Editing a nanobody against a DUF551 domain-containing protein

The target was a DUF551 domain-containing protein from Cytophagales, possibly a single domain of it. Its site combined a helix face, a short aromatic strand and the surrounding loops.

Target sequence: MSRQAMINLITTIPASNFKTWELAERVLRRCDGTTDWDEVDREGTNQGKEWLWFIRCHRLPKKPLTDSVCFMIYSGRVRGYFHIVSSGRAQEWVDKGYLLEDKPSGYVVVMANWVAIPESEQTEYSGFQGWRYTEKQP

Starting nanobody: EVQLVESGGGLVQPGGSLRLSCAASGFTFSDYSLSWVRQAPGKGLEWIGRINSKGSTLYNPSLQSLVTISRDNSKNTLYLQMNSLRAEDTATYYCARGSSNDASLAYWGQGTTVTVSS

Backbone model:
């Protein structure tokens, strides 16, 4: 039986967000779902705050995102992708201490585990606002 | 254009104190949470803490006794007070803000370097 094609996302990091691509990529690589301190076990749990990347959505994507990725455009090139690890209401993620906004509306798609596309394999792609579905595969 | 400009870094002796500033422009400062992040030489980025629009703070537990984050909304300025500094606190220190539509730390300053040495 043929495997159903994965439905992935694509979005833009505006070039003005970081002074250099080098800093931007360092930040993206840090978003590996780990924390800056040791995790405490269940009985005395004080779990650290994981480094994650979030995109905001007015509505969640309607299609299932299991095993999907999100490609990231920076300065007109597809630089790499994140694995999608969760989604939900933005307020729930504020309540968990992950978001910086005090009263967010809508939803987030939550991402981690950056995978860089080698520079020679990066394709041109004009940036845009929001996110789109893409047939692009890792 | 959102701009964040860190200042106040420099050379300090072990046990000393230093206050870093982050001057903000291009957005309504009082509406946003702001974070401090650092990177020591040869190490990854380490989150220090944040202060929200109402002045409530959250800190990395391993750094909580060393740092205090504050803000002055009338000056559009974020502060990081560091005390009892040690050699391992040598790093580049960045301030960062989430985007208006993305919750990620998507706007970063250029950083200011703190060196702790005898």
């Amino acid at each position: 039986m043929s495997r159903q094609a994965m439905i992935n996302l694509i979005t833009t990091i505006p070039a003005s967000n970081f002074k250099t691509w080098e800093l931007a990529e360092r930040v993206l690589r840090r978003c590996d779902g780990t924390t800056d301190w040791d995790e405490v076990d269940r009985e005395g749990t004080n779990q650290g705050k994981e480094w994650l990347w979030f995109i905001r959505c007015h509505r969640l994507p309607k299609k299932p995102l299991t095993d999907s990725v999100c490609f990231m455009i920076y300065s007109g090139r597809v630089r790499g992708y994140f694995h999608i690890v969760s989604s939900g209401r933005a307020q729930e993620w504020v309540d968990k201490g992950y978001l910086l906004e005090d009263k967010p509306s809508g939803y987030v798609v939550v991402m981690a585990n950056w995978v860089a596309i080698p520079e020679s394999e990066q394709t041109e792609y004009s940036g845009f606002q929001g996110w789109r579905y893409t047939e692009k595969q890792p | 254009e959102v701009q964040l400009v860190e200042s106040g870094g420099g050379l300090v002796q072990p046990g000393g104190s230093l206050r870093l500033s982050c001057a903000a422009s291009g957005f309504t400062f009082s509406d946003y949470s702001l974070s401090w992040v650092r990177q020591a030489p040869g190490k990854g980025l380490e989150w220090i803490g944040r202060i929200n629009s109402k002045g409530s703070t959250l800190y990395n537990p391993s750094l909580q006794s060393l740092v205090t984050i504050s803000r002055d909304n009338s000056k559009n300025t974020l502060y990081l007070q560091m005390n009892s500094l040690r050699a391992e606190d040598t790093a580049t220190y960045y301030c960062a803000r989430g985007s208006s539509n993305d919750a990620s730390l998507a706007y970063w300053g250029q950083g200011t370097t703190v060196t702790v040495s005898s």

Numbering is sequential along each chain, not by an antibody scheme. Initially, the binder's framework residues Val37, Leu45, Trp47 and Trp108 covered target Phe18, Val27, Trp37 and Trp51, while its CDR3 loop lay against target Trp53 and Phe54. All structures and outcomes were computed, and none was confirmed by experiment.

The first candidate changed serine 104 to isoleucine in CDR3. The serine had touched target Trp53 and hydrogen-bonded to the backbone of Phe54. This edit yielded a looser predicted binder. Isoleucine rested against Phe54 but had no hydroxyl for the bond, which probably explained the loss.

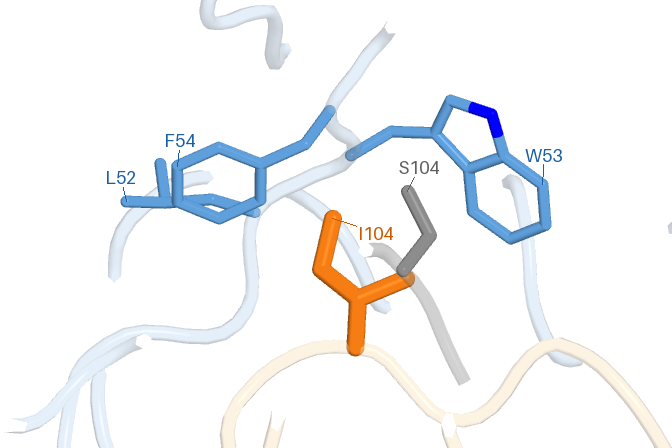
Serine 104 to isoleucine, with the old side chain gray, the new one orange, and target Leu52, Trp53 and Phe54 blue. Only one of the repeated predictions is pictured each time, with dashes for its possible hydrogen bonds; a bond that most other predictions lack is treated as absent in the text.

Next came asparagine 101 to proline, at a CDR3 residue that only grazed target Arg56 and Glu101. The edit strengthened the predicted association and was carried forward in the running best. The binder shifted, proline settled against target Lys49 and Trp51, and binder Ala103 formed a backbone hydrogen bond with target Leu52. Proline's ring restricts the backbone and may have held the loop in a suitable shape.

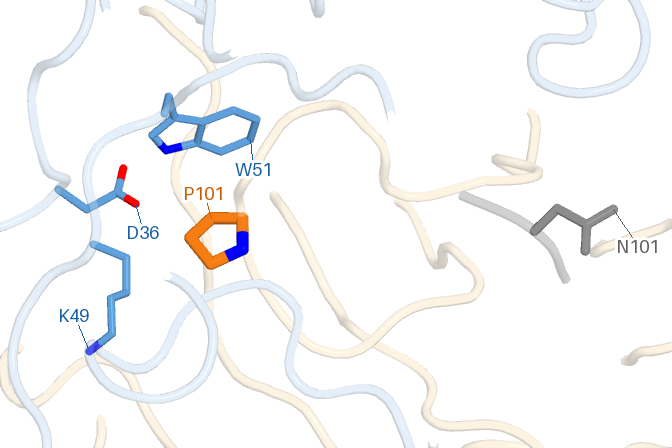
Asparagine 101 to proline near target Lys49 and Trp51, with the old binder laid onto the new pose.

One candidate combined serine 100 to arginine, aspartate 102 to glycine and alanine 103 to lysine. The serine had no steady partner, the aspartate touched target Phe54, and the alanine met Leu52 and Trp53. The target was predicted to be bound far worse than by the running best. No reliable pose emerged, so contacts could not explain why.

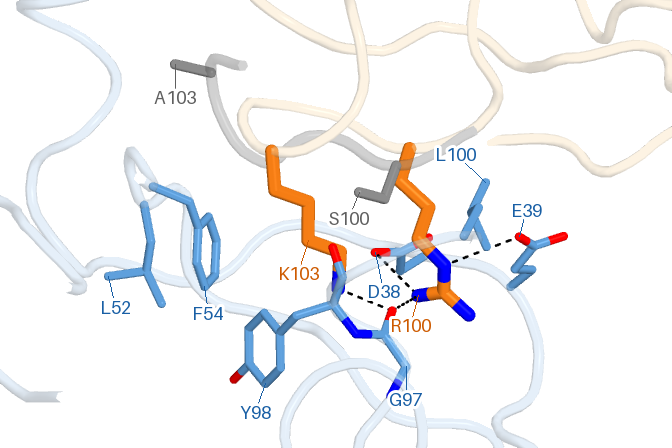
Alanine 103 to lysine and serine 100 to arginine, with target Leu52, Phe54 and Tyr98.

Proline 101 to leucine replaced the ring lying against target Lys49 and Trp51. This was expected to make binding weaker. Leucine kept Lys49 but traded Trp51 for Tyr98, and binder Tyr107 lost a backbone bond to target Asn17. Hydrophobicity apparently could not substitute for proline's shape.

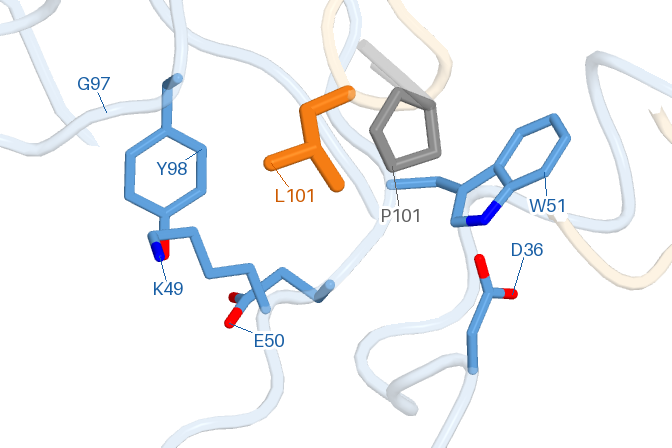
Proline 101 to leucine, with target Lys49, Trp51 and Tyr98.

Arginine 50 to glycine removed a CDR2 side chain that merely brushed target Leu100. It yielded a far looser binder in the prediction. The pose moved, binder Tyr94 left target Leu23 and Arg26, and binder Pro101 left target Trp51. The arginine may have supported the nanobody's own structure.

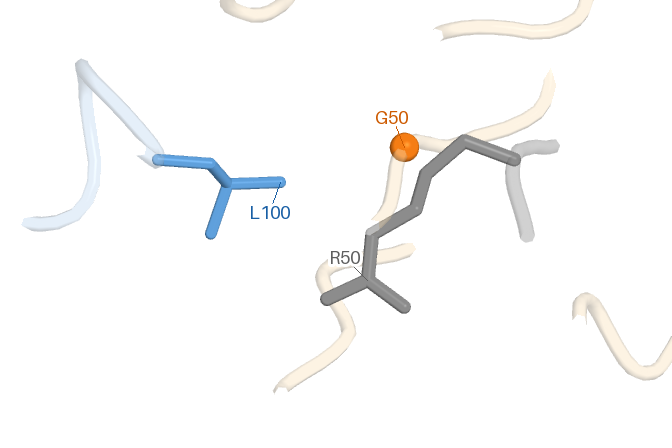
Arginine 50 to glycine, with target Leu100.

Alanine 103 to tyrosine enlarged the residue that bonded to target Leu52 and touched Trp53. Relative to the running best, it greatly weakened the modelled association. Tyrosine gave up both contacts and lay on target Trp51, which binder Pro101 lost. The close approach of the two backbones probably required a small side chain.

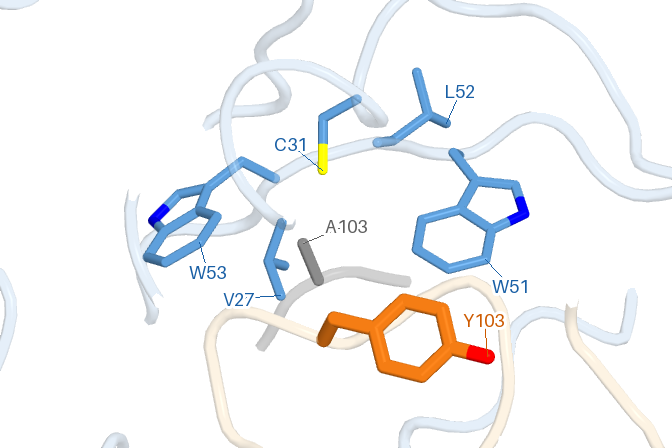
Alanine 103 to tyrosine, with target Trp51, Leu52 and Trp53.

Aspartate 102 to glycine, now alone, removed a side chain resting on target Phe54. The target was predicted to be bound better, and this candidate became the running best. Glycine only skimmed target Cys31, Trp51, Leu52 and Trp53, while binder Ser100 gained a hydrogen bond to the backbone of target Tyr98. Shedding charge and bulk beside this largely nonpolar patch plausibly helped the loop settle.

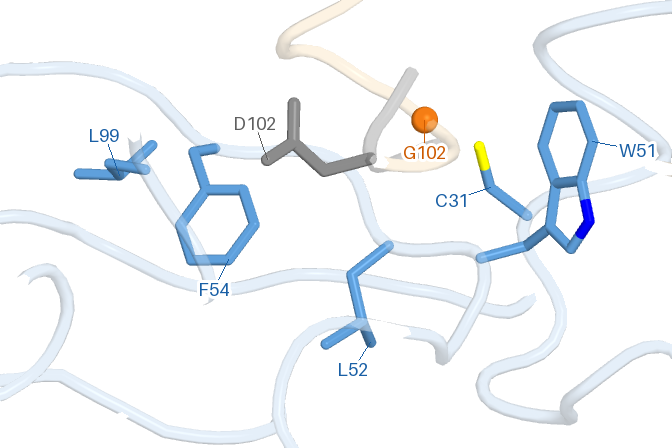
Aspartate 102 to glycine, with target Cys31, Trp51, Leu52 and Phe54.

In CDR2, leucine 58 to lysine altered a residue lying against target Lys49. Binding was expected to be much weaker. The new lysine found no steady partner, the pose shifted, and binder Pro101 lost target Lys49 and Trp51. Repulsion between the two lysines was one possible cause.

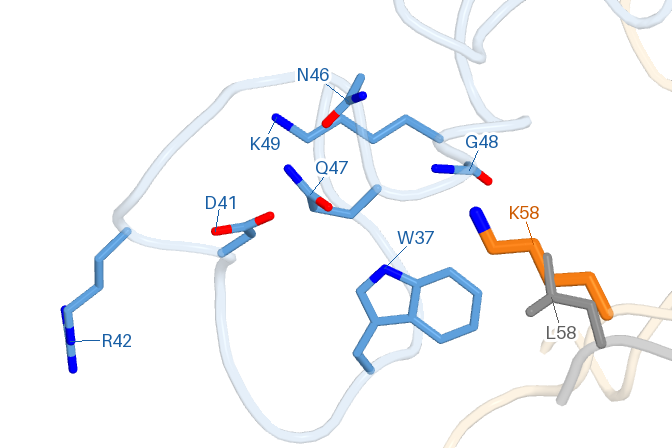
Leucine 58 to lysine, with target Trp37, Asn46 and Lys49.

Another candidate joined leucine 58 to valine, proline 101 to asparagine and leucine 105 to phenylalanine. Leu58 and Pro101 had shared target Lys49, and Pro101 also touched target Trp51, which Leu105 grazed. Together the edits yielded a far looser predicted binder. In a shifted pose, phenylalanine reached Trp51, but valine and asparagine made little contact. Losing proline probably contributed, given its earlier benefit.

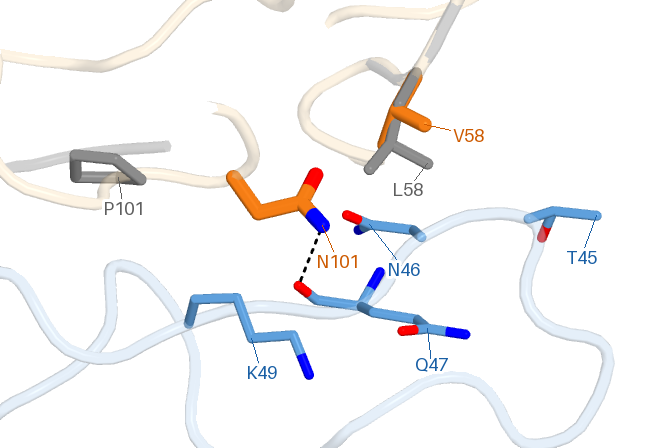
Proline 101 to asparagine and leucine 58 to valine near target Gln47 and Lys49, with the old binder superimposed on the new pose.

Leucine 105 to arginine put a charge at the residue grazing target Trp51. It sharply weakened the computed association. Arginine scarcely reached target Asn17 and Arg56, while binder Ala103 lost target Phe54 and binder Tyr107 lost its backbone bond to Asn17. The leucine may have braced CDR3 from within.

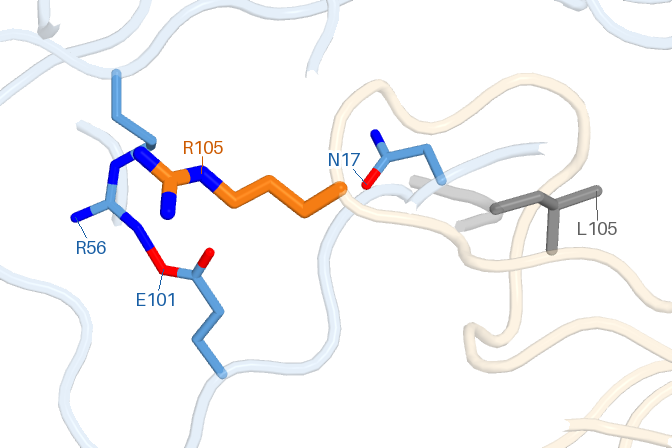
Leucine 105 to arginine near target Asn17 and Arg56, with the old binder laid onto the new pose.

Threonine 28 to aspartate, serine 100 to alanine and tyrosine 107 to tryptophan came together. The threonine, in CDR1, had no steady contact, the serine bonded to target Tyr98, and the tyrosine met Ser16 and Asn17. The target was predicted to be bound better, and all three edits entered the running best. Alanine now rested on Tyr98, tryptophan kept the tyrosine's contacts, and aspartate remained unengaged. Binder Tyr59 also gained a backbone bond to target Asn46. No single edit could be credited.

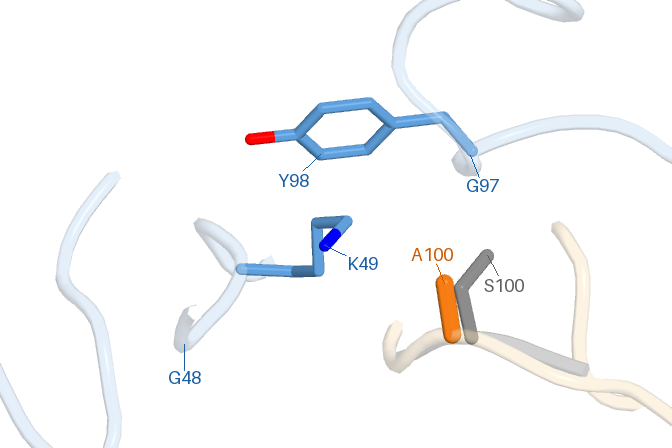
Serine 100 to alanine, with target Lys49, Gly97 and Tyr98.

Proline 101 to aspartate introduced an acid where the ring met target Lys49 and Trp51. This was expected to make binding far weaker. The binder shifted, aspartate lay against target Arg56, and the backbone bond to target Leu52 disappeared. Pairing opposite charges apparently did not repay the loss of loop shape.

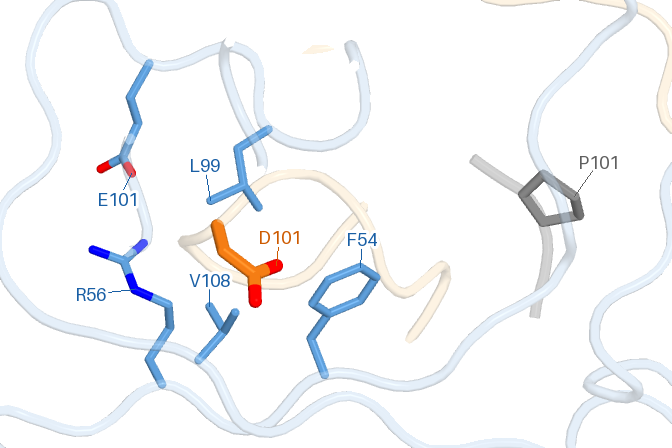
Proline 101 to aspartate near target Phe54 and Arg56, with the old binder superimposed on the new pose.

Leucine 58 to isoleucine, proline 101 to phenylalanine and tryptophan 107 to tyrosine followed. By then the leucine touched target Trp37 and Asn46, the proline Lys49 and Trp51, and the tryptophan Ser16 and Asn17. The set yielded a much looser modelled binder. Phenylalanine kept proline's partners and added target Asp36, but isoleucine disengaged and binder Tyr59 lost its bond to Asn46. Either loop could have been responsible.

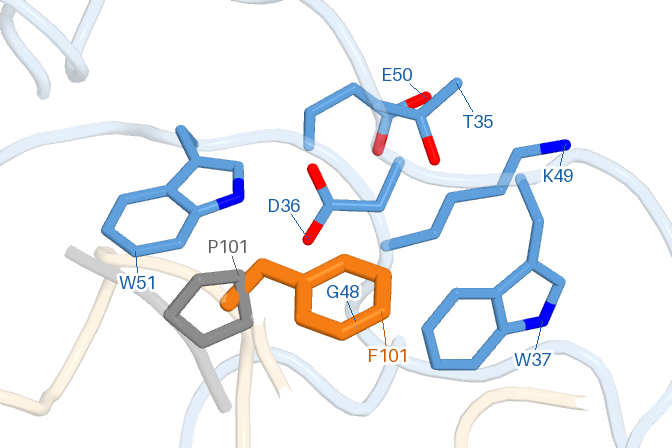
Proline 101 to phenylalanine, with target Asp36, Lys49 and Trp51.

A related candidate combined leucine 58 to asparagine, serine 104 to proline and tryptophan 107 to tyrosine. The leucine and tryptophan had the contacts just described, while the serine now only brushed target Tyr98. These edits greatly weakened the predicted association. Without a trustworthy pose, the cause remained unresolved.

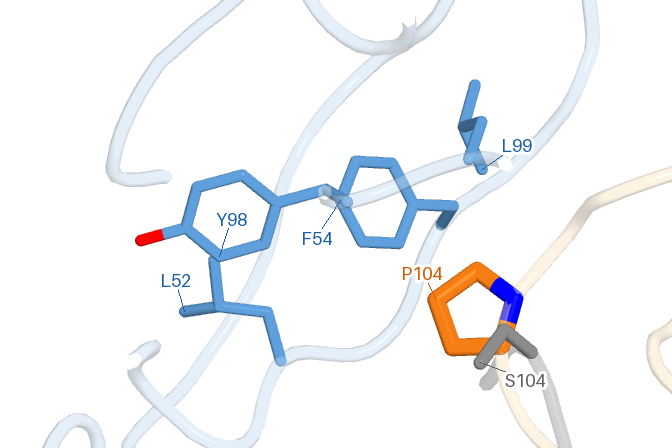
Serine 104 to proline, with target Leu52, Phe54 and Tyr98.

Glycine 102 to leucine added bulk where the loop skimmed target Cys31 and Trp51 through Trp53. The target was predicted to be bound far worse than by the running best. Leucine met target Glu50, and binder Ala103 lost target Leu52 and Trp53. As with aspartate, a side chain here seemed to hinder the loop's fit.

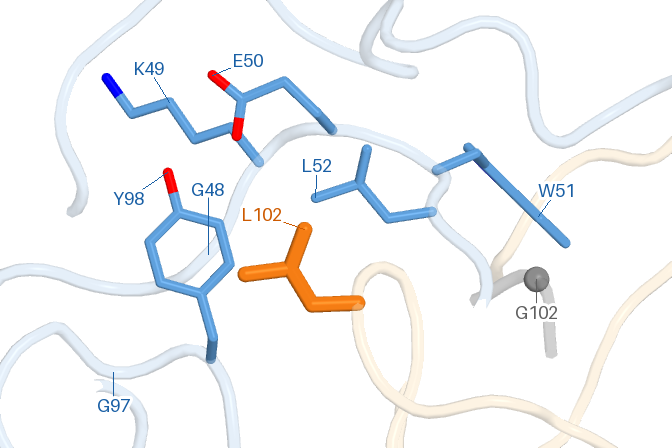
Glycine 102 to leucine near target Glu50, Trp51 and Leu52, with the old binder laid onto the new pose.

Proline 101 to phenylalanine, on its own, again replaced the residue against target Lys49 and Trp51. Binding was expected to be much weaker. Phenylalanine touched Lys49 and Trp37 but left Trp51, and binder Tyr59 lost its bond to target Asn46. This edit thus sufficed for a large loss, again suggesting that proline's geometry mattered more than added surface.

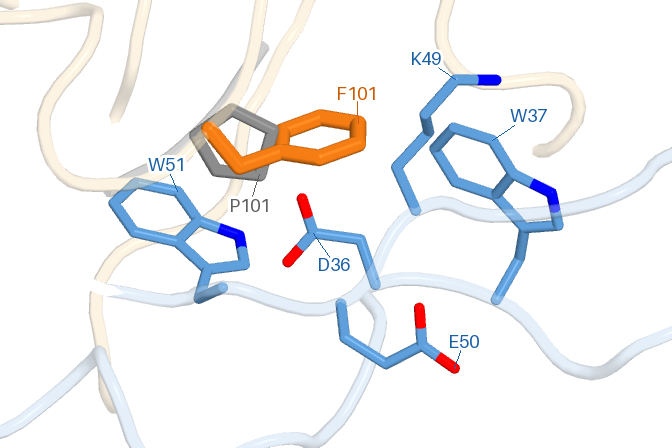
Proline 101 to phenylalanine, with target Trp37, Lys49 and Trp51.

The best design overall carried threonine 28 to aspartate, serine 100 to alanine, asparagine 101 to proline, aspartate 102 to glycine and tyrosine 107 to tryptophan. It was predicted to bind far better than the starting nanobody, with a confidently modelled interface.

Final sequence: EVQLVESGGGLVQPGGSLRLSCAASGFDFSDYSLSWVRQAPGKGLEWIGRINSKGSTLYNPSLQSLVTISRDNSKNTLYLQMNSLRAEDTATYYCARGSAPGASLAWWGQGTTVTVSS

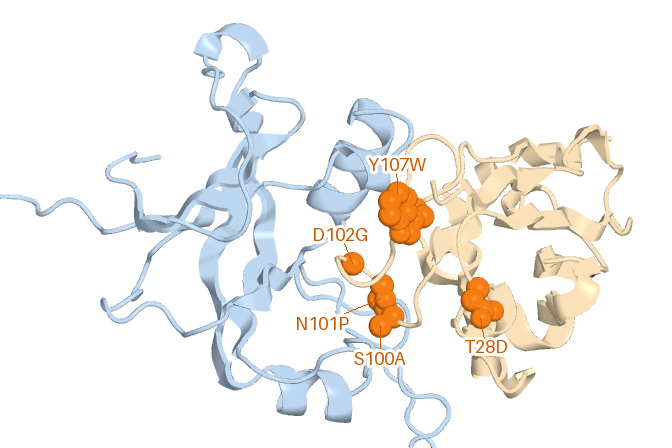
The final complex, with the target pale blue, the binder pale orange and the changed side chains as orange spheres.

The predictions favored a hydrophobic framework face, with binder Val37, Leu45, Trp47 and Trp108 covering target Phe18, Val27, Trp37 and Trp51, and binder Gln39 and Tyr94 bonding to target Arg26, although none of these positions was varied. In CDR3 they favored a compact turn: proline at 101 against target Lys49 and Trp51, glycine at 102, and a small alanine at 103 whose backbone paired with target Leu52. Alanine at 100, tryptophan at 107 and aspartate at 28 were supported only as a group.

They also favored keeping binder Leu58 against target Trp37 and Asn46, and retaining binder Arg50, Ser104 and Leu105 despite their sparse contacts. The edits to avoid were those that replaced the proline, added bulk at 102 or 103, put positive charge at 58 or 105, or stripped the side chain from 50.